Q: The target is a nucleoside triphosphate pyrophosphatase from Pseudomonadota: MRNIILASASGIRLKILNDFGFNVKVEIANIDEDEIKNSLLAEKFTSFDISRALAETKAKKISNKINDQIVLGADQVLDLEGKIFNKPENMELAVNLLNRLSGKKHSLYSSICLSKNGSTIWMHTEQTVLKMKKLSDSFIKDYLQEIGLETIKKYGVYQIEGVGKDLFEEIKGDEYSVMGMPIKQLINYYKINEK

The starting nanobody, numbered sequentially like the target, is: EVQLVESGGGLVQAGGSLRLFCAASGFTFSDAIMAWLRQAPGKRREWVALIDEDGDTDYADSVKDRFTISRDNAKNTVSLQMNSLKPEDTAIYFCARPQPYSPTLWGQGTQVTVSS

Predicted structure:
Amino acid sequence: MRNIILASASGIRLKILNDFGFNVKVEIANIDEDEIKNSLLAEKFTSFDISRALAETKAKKISNKINDQIVLGADQVLDLEGKIFNKPENMELAVNLLNRLSGKKHSLYSSICLSKNGSTIWMHTEQTVLKMKKLSDSFIKDYLQEIGLETIKKYGVYQIEGVGKDLFEEIKGDEYSVMGMPIKQLINYYKINEK
Amino acid sequence: EVQLVESGGGLVQAGGSLRLFCAASGFTFSDAIMAWLRQAPGKRREWVALIDEDGDTDYADSVKDRFTISRDNAKNTVSLQMNSLKPEDTAIYFCARPQPYSPTLWGQGTQVTVSS
């Protein structure tokens, strides 16, 4: 039985873990992600590094509270041309971001971290490269209006698992990692390390 | 019209063997990760075995070394060979296709009953 504590509020990460045979409890880590991101960006850390640091911080915070149980932290960062983009707070920022992604390749860095008793056991990061179709201004406005601001604030300007899949000309990489869970790599860790 | 149809269940004595089959249609089978789960009376559905598109497999501890999952991409089937069956293996067995972008697809299940 693979028991794990998920330090994430992500319903899709929970679904994926359950689909692949994990017995999951959820414990949400309250961390100031913006403070951590800003500190790391000031020190010239990359999107790769930032996604790993955030996943690790979430995992360690919960594993410090809950003894002798493995905690999984996770984080996903959107990188366009070396810059990190956060989830938009309003519709104007959402339109701007989707215009900037239109017709371009961007990367998602999806990091997971296993921690026990406040110590990192294992980490993994997957990069996925997505080429967005060239989108007209009217399509962008209609699409974002259909999604709605509350969804955009929660999930960003697209959800790959819904109508967002049609935005892309090409997706290179693991589809589960695009959704924020490098599940094959997690399974492989457990297969190698199970007694 | 995606369909998963299980077969091969039945009654078997402890220590016996049984092979389950799942016929899949309506999707590109060779690209899919496939799984078997089971549900005993009064218990939660539990994961049993998984086979990915490359043929890599994974098993629950309770069935490891007794059960073998395999796939036949030419016939669009996944199978579960169950050896050394125990009464605690009694359950409804479900073929499943986890999906990254959609809810997991399930078959209707096939009953396996292992008598003492």

A: Every structure and binding effect discussed here is computed, not measured.

Q: How does the binder substitution Y101->T affect the bound state?

A: Its predicted stability is about the same, so the starting design remains the parent. In CDR3, tyrosine lies against target I160, E161, K165, E175 and M179. The smaller threonine keeps E161 and M179, reaches I12 and hydrogen-bonds to E161, perhaps offsetting the lost contacts.

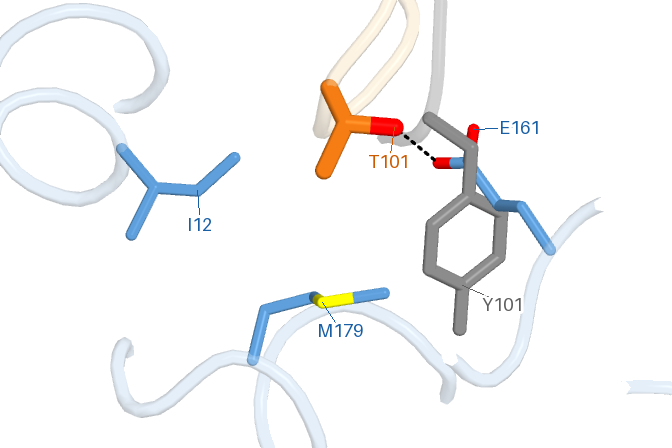
Y101->T with target I12, E161 and M179, old binder overlaid on the new pose (old side chain gray, new orange, target blue). Only one of the repeated predictions is pictured each time, with dashes for its possible hydrogen bonds; only those that persist from model to model count as bonds in the text.

Q: Does the E53->W design retain less affinity than the parent?

A: Yes, it is predicted to retain far less. The CDR2 glutamate forms a salt bridge with target K184, which tryptophan cannot replace. That may matter, but this design cannot be placed reliably on the target.

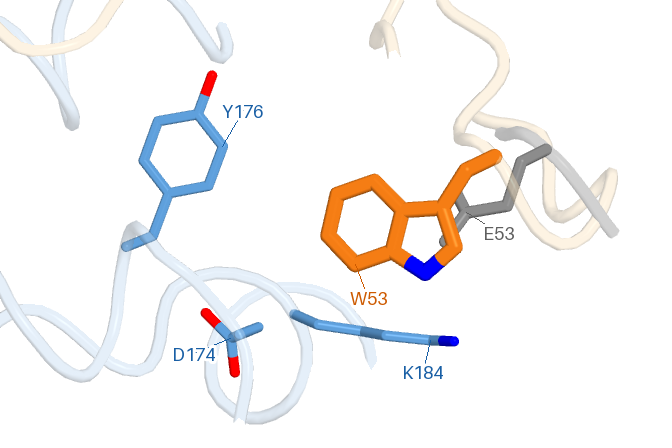
E53->W with target D174, Y176 and K184.

Q: With D52->E and E53->D, does the binder still hold on as well?

A: No, it is expected to hold less well. Both original acids pair with target K184. The swap preserves charge, suggesting that side-chain reach matters, though the new arrangement is uncertain.

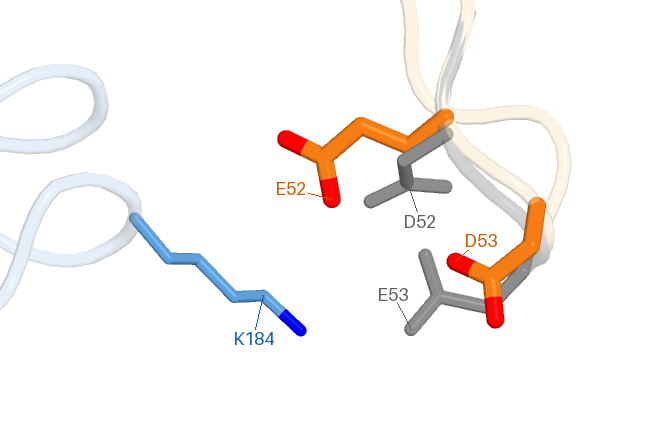
D52->E and E53->D with target K184.

Q: Tell me whether D52->E with D58->Q gains or loses affinity.

A: It loses much of its predicted affinity. In the parent's CDR2, D52 pairs with target K184, while D58 pairs with target R2 and touches I187 and K191. Lengthening one acid and neutralising the other could disturb both salt bridges, but no dependable structure emerges.

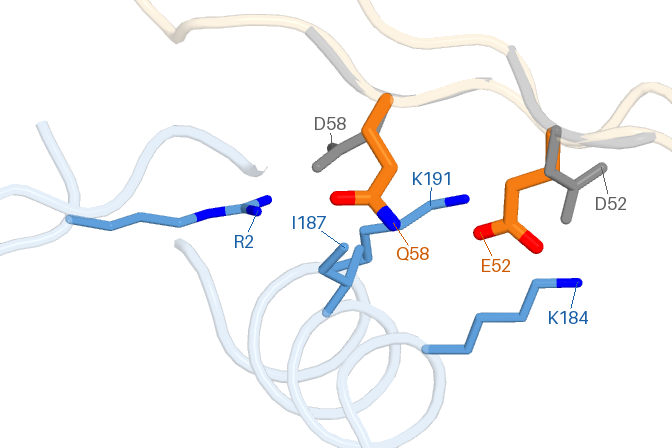
D52->E and D58->Q overlaid on the parent's pose, with target R2, K184, I187 and K191.

Q: Does D52->N with Y101->K reduce affinity?

A: Yes, predicted affinity falls sharply. Asparagine removes a charge facing target K184, and lysine replaces the aromatic ring beside target I160 and M179. Either could be responsible, and the binder's placement is unresolved.

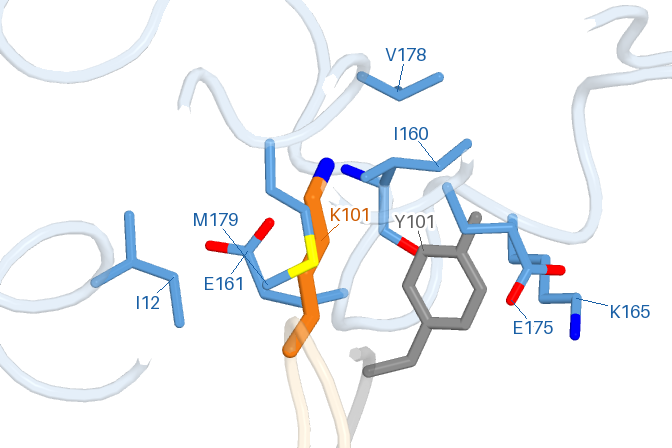
Y101->K overlaid on the parent's pose, with target residues including I160, E161, K165 and M179.

Q: Should I33->V with Y101->T be considered a gain-of-binding design?

A: Yes, the predicted gain is large, and it becomes the parent. In CDR1, V33 keeps isoleucine's contact with target F20 and adds Y176, while T101 again meets target I12, E161 and M179. Framework W47 gains a hydrogen bond to target D19's backbone, although binder T104 loses its bond to D19. Since Y101->T alone is neutral, valine seems to make the difference, possibly in concert with threonine.

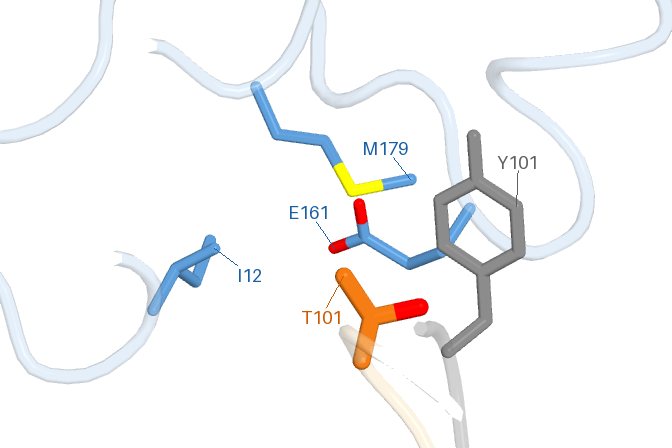
Y101->T with target I12, E161 and M179, old binder overlaid on the new pose.

Q: How would you characterise the impact of P98->I on the bound state?

A: The modelled complex is strongly destabilised. Both CDR3 residues touch target D19, and binder T104 even regains its hydrogen bond there, so the contacts do not explain it. Proline's rigid ring may maintain the loop's shape.

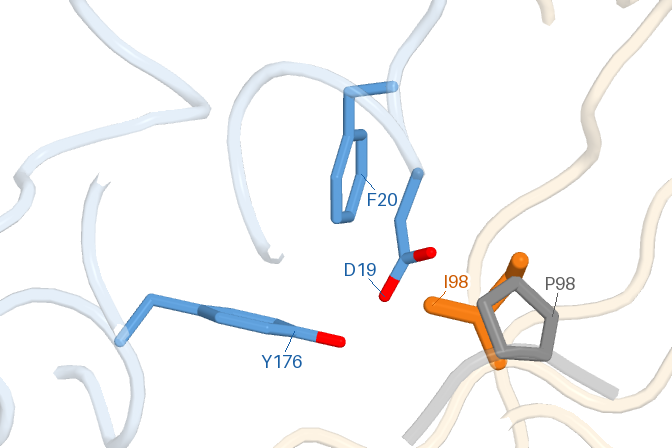
P98->I with target D19, F20 and Y176.

Q: On this parent, does E53->W leave less affinity?

A: No, the design is predicted to hold more, and is carried forward. Tryptophan trades the salt bridge with target K184 for contact with D174 and Y176. Binder D56 now pairs with K184, and binder P98's backbone hydrogen-bonds to Y176. That compensation may explain why a previously damaging substitution helps alongside V33 and T101.

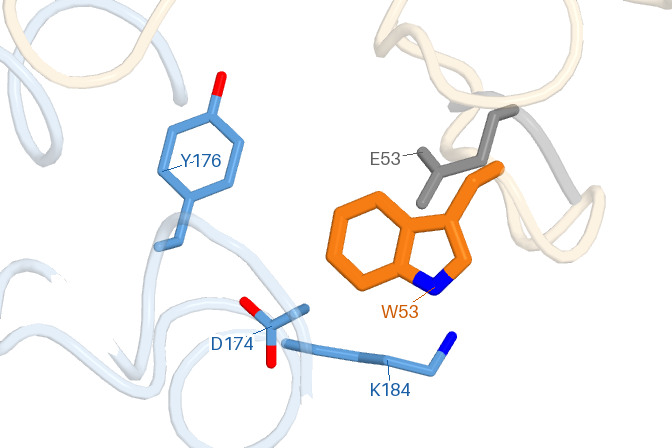
E53->W with target D174, Y176 and K184.

Q: Does a design with W53->D and T57->W hold on as well as before?

A: No, its predicted hold is far weaker. Aspartate recovers a salt bridge with target K184, but binder D56 loses its own, and the ring's contacts with target D174 and Y176 vanish. Binder position 57 keeps its backbone hydrogen bond to target K191. The contacts point toward position 53, though W57 may contribute.

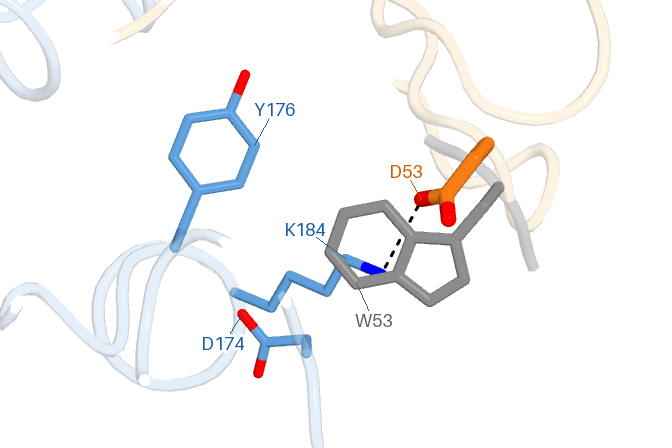
W53->D with target D174, Y176 and K184.

Q: Tell me whether L50->V gains or loses affinity.

A: Neither; computed affinity is about unchanged, and the parent keeps leucine. Both CDR2 side chains rest against target F20, so a shorter hydrophobic group apparently suffices.

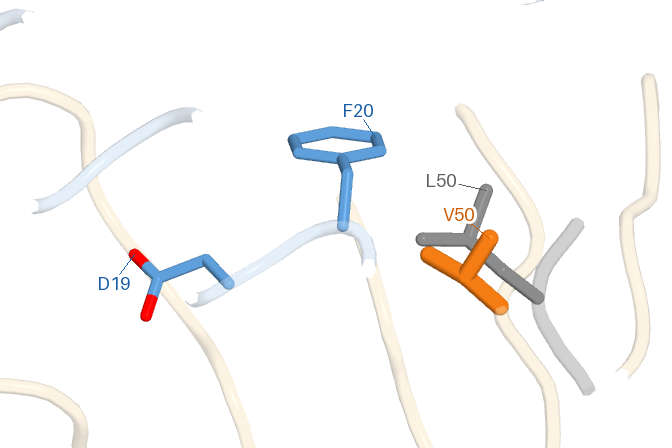
L50->V with target D19 and F20.

Q: Do F29->L and M34->I together reduce affinity?

A: No, they raise predicted affinity, and both join the parent. Neither CDR1 position contacts the target consistently, before or after, so they may act by repositioning the loops. Binder W53 gains contact with target I183, and binder D58 with target K191, while some CDR3 contacts disappear. Their individual effects cannot be separated.

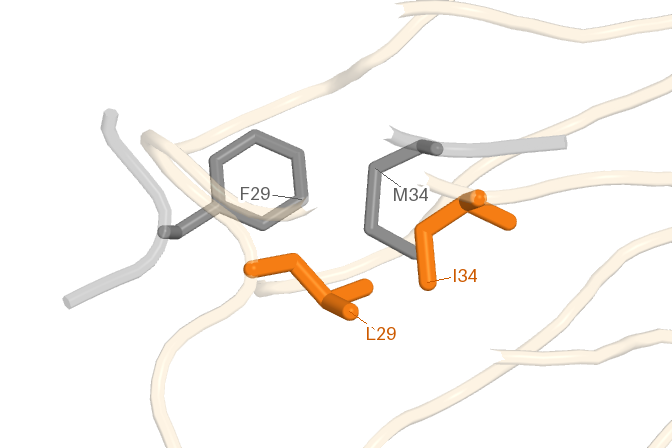
F29->L and M34->I, with no target residue near enough to draw.

Q: Is L50->F with T101->N a gain-of-binding design?

A: No, it is predicted to lose binding. Phenylalanine keeps target F20 and adds I187, but binder W47 loses its contacts with target D19 and F20, perhaps through crowding. Asparagine adds contact with target M179 and keeps the backbone hydrogen bond to E161, yet lacks threonine's side-chain bond. Either substitution could account for the loss.

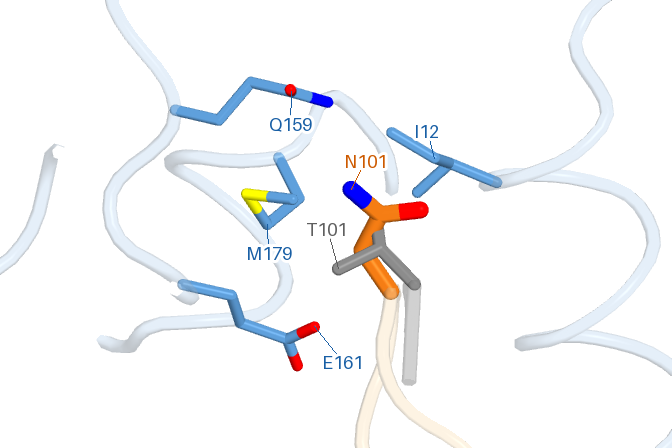
T101->N with target I12, Q159, E161 and M179.

Q: What does P98->R do to the bound state?

A: It is predicted to destabilise it greatly. Arginine adds a salt bridge to the existing contact with target D19, but binder W47, T101 and T104 lose hydrogen bonds to target D19, E161 and K15, respectively. Complementary charge apparently cannot replace proline's hold on loop shape.

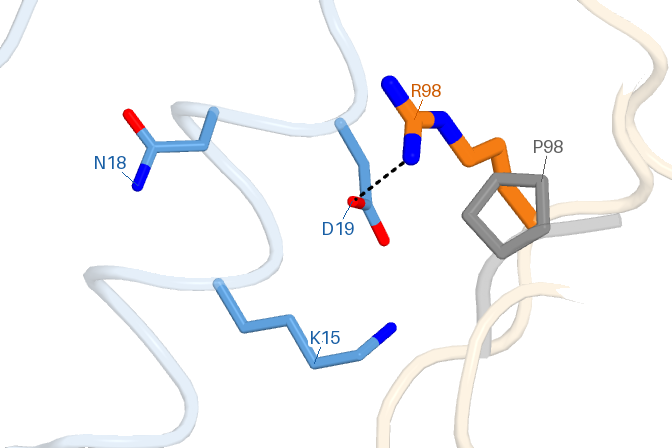
P98->R with target K15, N18 and D19.

Q: Does the P100->S design retain less affinity than the parent?

A: Yes, far less in the prediction. This CDR3 proline nestles against target I16, Y176 and M179, whereas serine hydrogen-bonds to target E175. A polar bond seems poor compensation for leaving that largely hydrophobic patch.

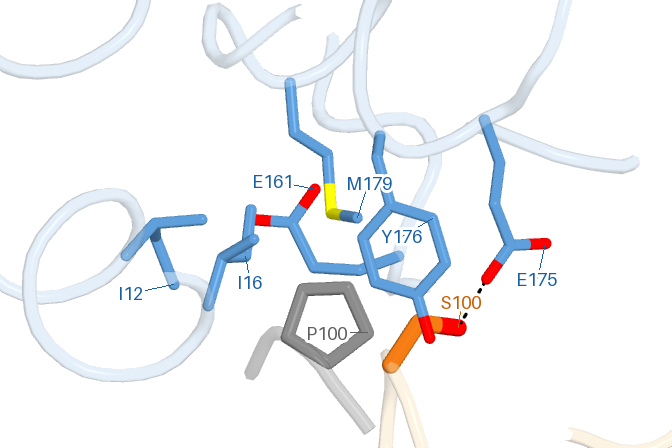
P100->S with target residues including I16, E175, Y176 and M179.

Q: With T57->V and P98->Y, does the binder hold on as well?

A: No, it is expected to hold far less well, and its position is uncertain. The parent's T57 bonds to target K191 through backbone, which valine could in principle preserve. Losing proline beside target D19 is the likelier cause, given the other substitutions there, but this pair cannot establish that.

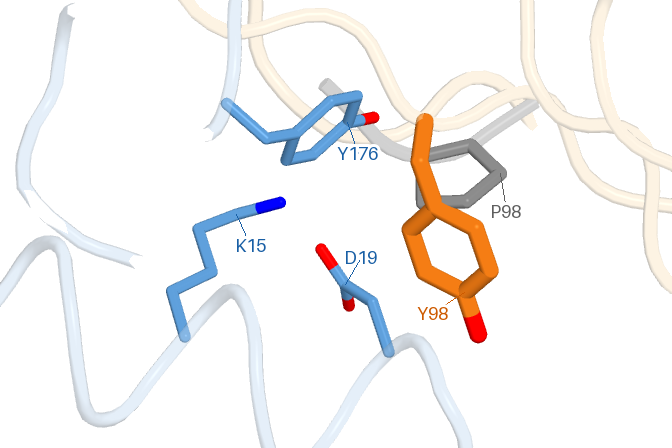
P98->Y overlaid on the parent's pose, with target K15, D19 and Y176.

Q: Tell me whether D58->S with P100->M gains or loses affinity.

A: Predicted affinity drops steeply. Serine cannot reproduce the salt bridge to target R2, and methionine, though hydrophobic, lacks the compact ring that meets target I16, Y176 and M179. Without a trustworthy structure, both explanations remain tentative.

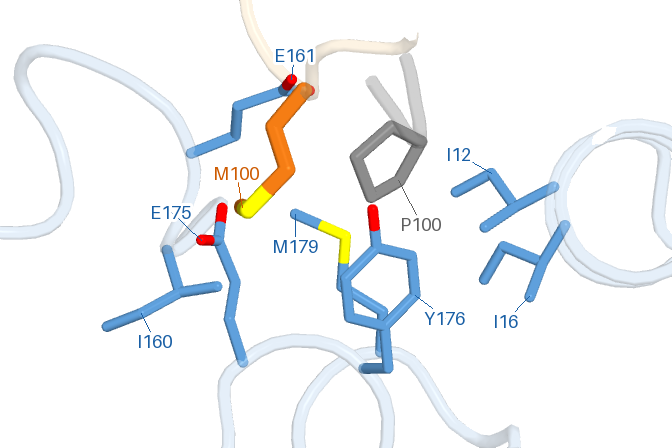
P100->M overlaid on the parent's pose, with target residues including I16, Y176 and M179.

Q: Which design is best overall?

A: The one carrying F29->L, I33->V, M34->I, E53->W and Y101->T. It has a confidently modelled interface and is predicted to bind far better than the start: EVQLVESGGGLVQAGGSLRLFCAASGFTLSDAVIAWLRQAPGKRREWVALIDWDGDTDYADSVKDRFTISRDNAKNTVSLQMNSLKPEDTAIYFCARPQPTSPTLWGQGTQVTVSS

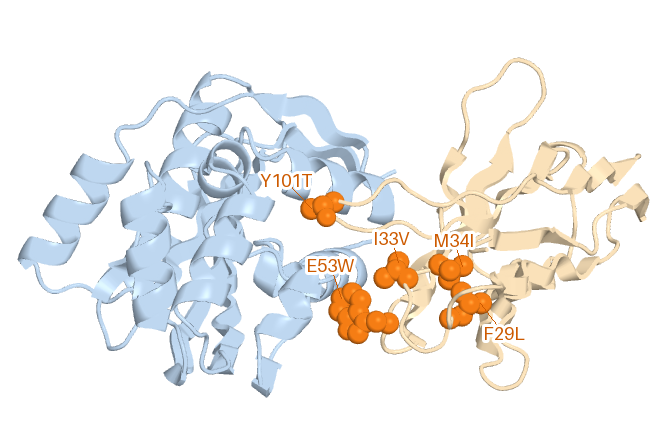
The final complex, target pale blue and binder pale orange, with substituted side chains as orange spheres.

Q: What does this target want from a binder?

A: The predictions favor an acidic CDR2, with binder D52, D54 and D56 around target K184 and binder D58 paired with target R2. They favor modest hydrophobic side chains against target F20: valine at binder position 33, and leucine or valine at 50. Tryptophan at 53 covers target D174, Y176 and I183, but helps only in the background containing V33 and T101. L29 and I34 appear to help indirectly as a pair.

In CDR3, the predictions favor prolines at 98 and 100, beside target D19 and the I16, Y176 and M179 patch respectively, and accommodate threonine at 101 hydrogen-bonding to target E161. They argue against replacing either proline, even for a new salt bridge or hydrogen bond. Altering binder D52 or D58, or enlarging L50, also looks unfavorable, though that evidence comes only from paired substitutions.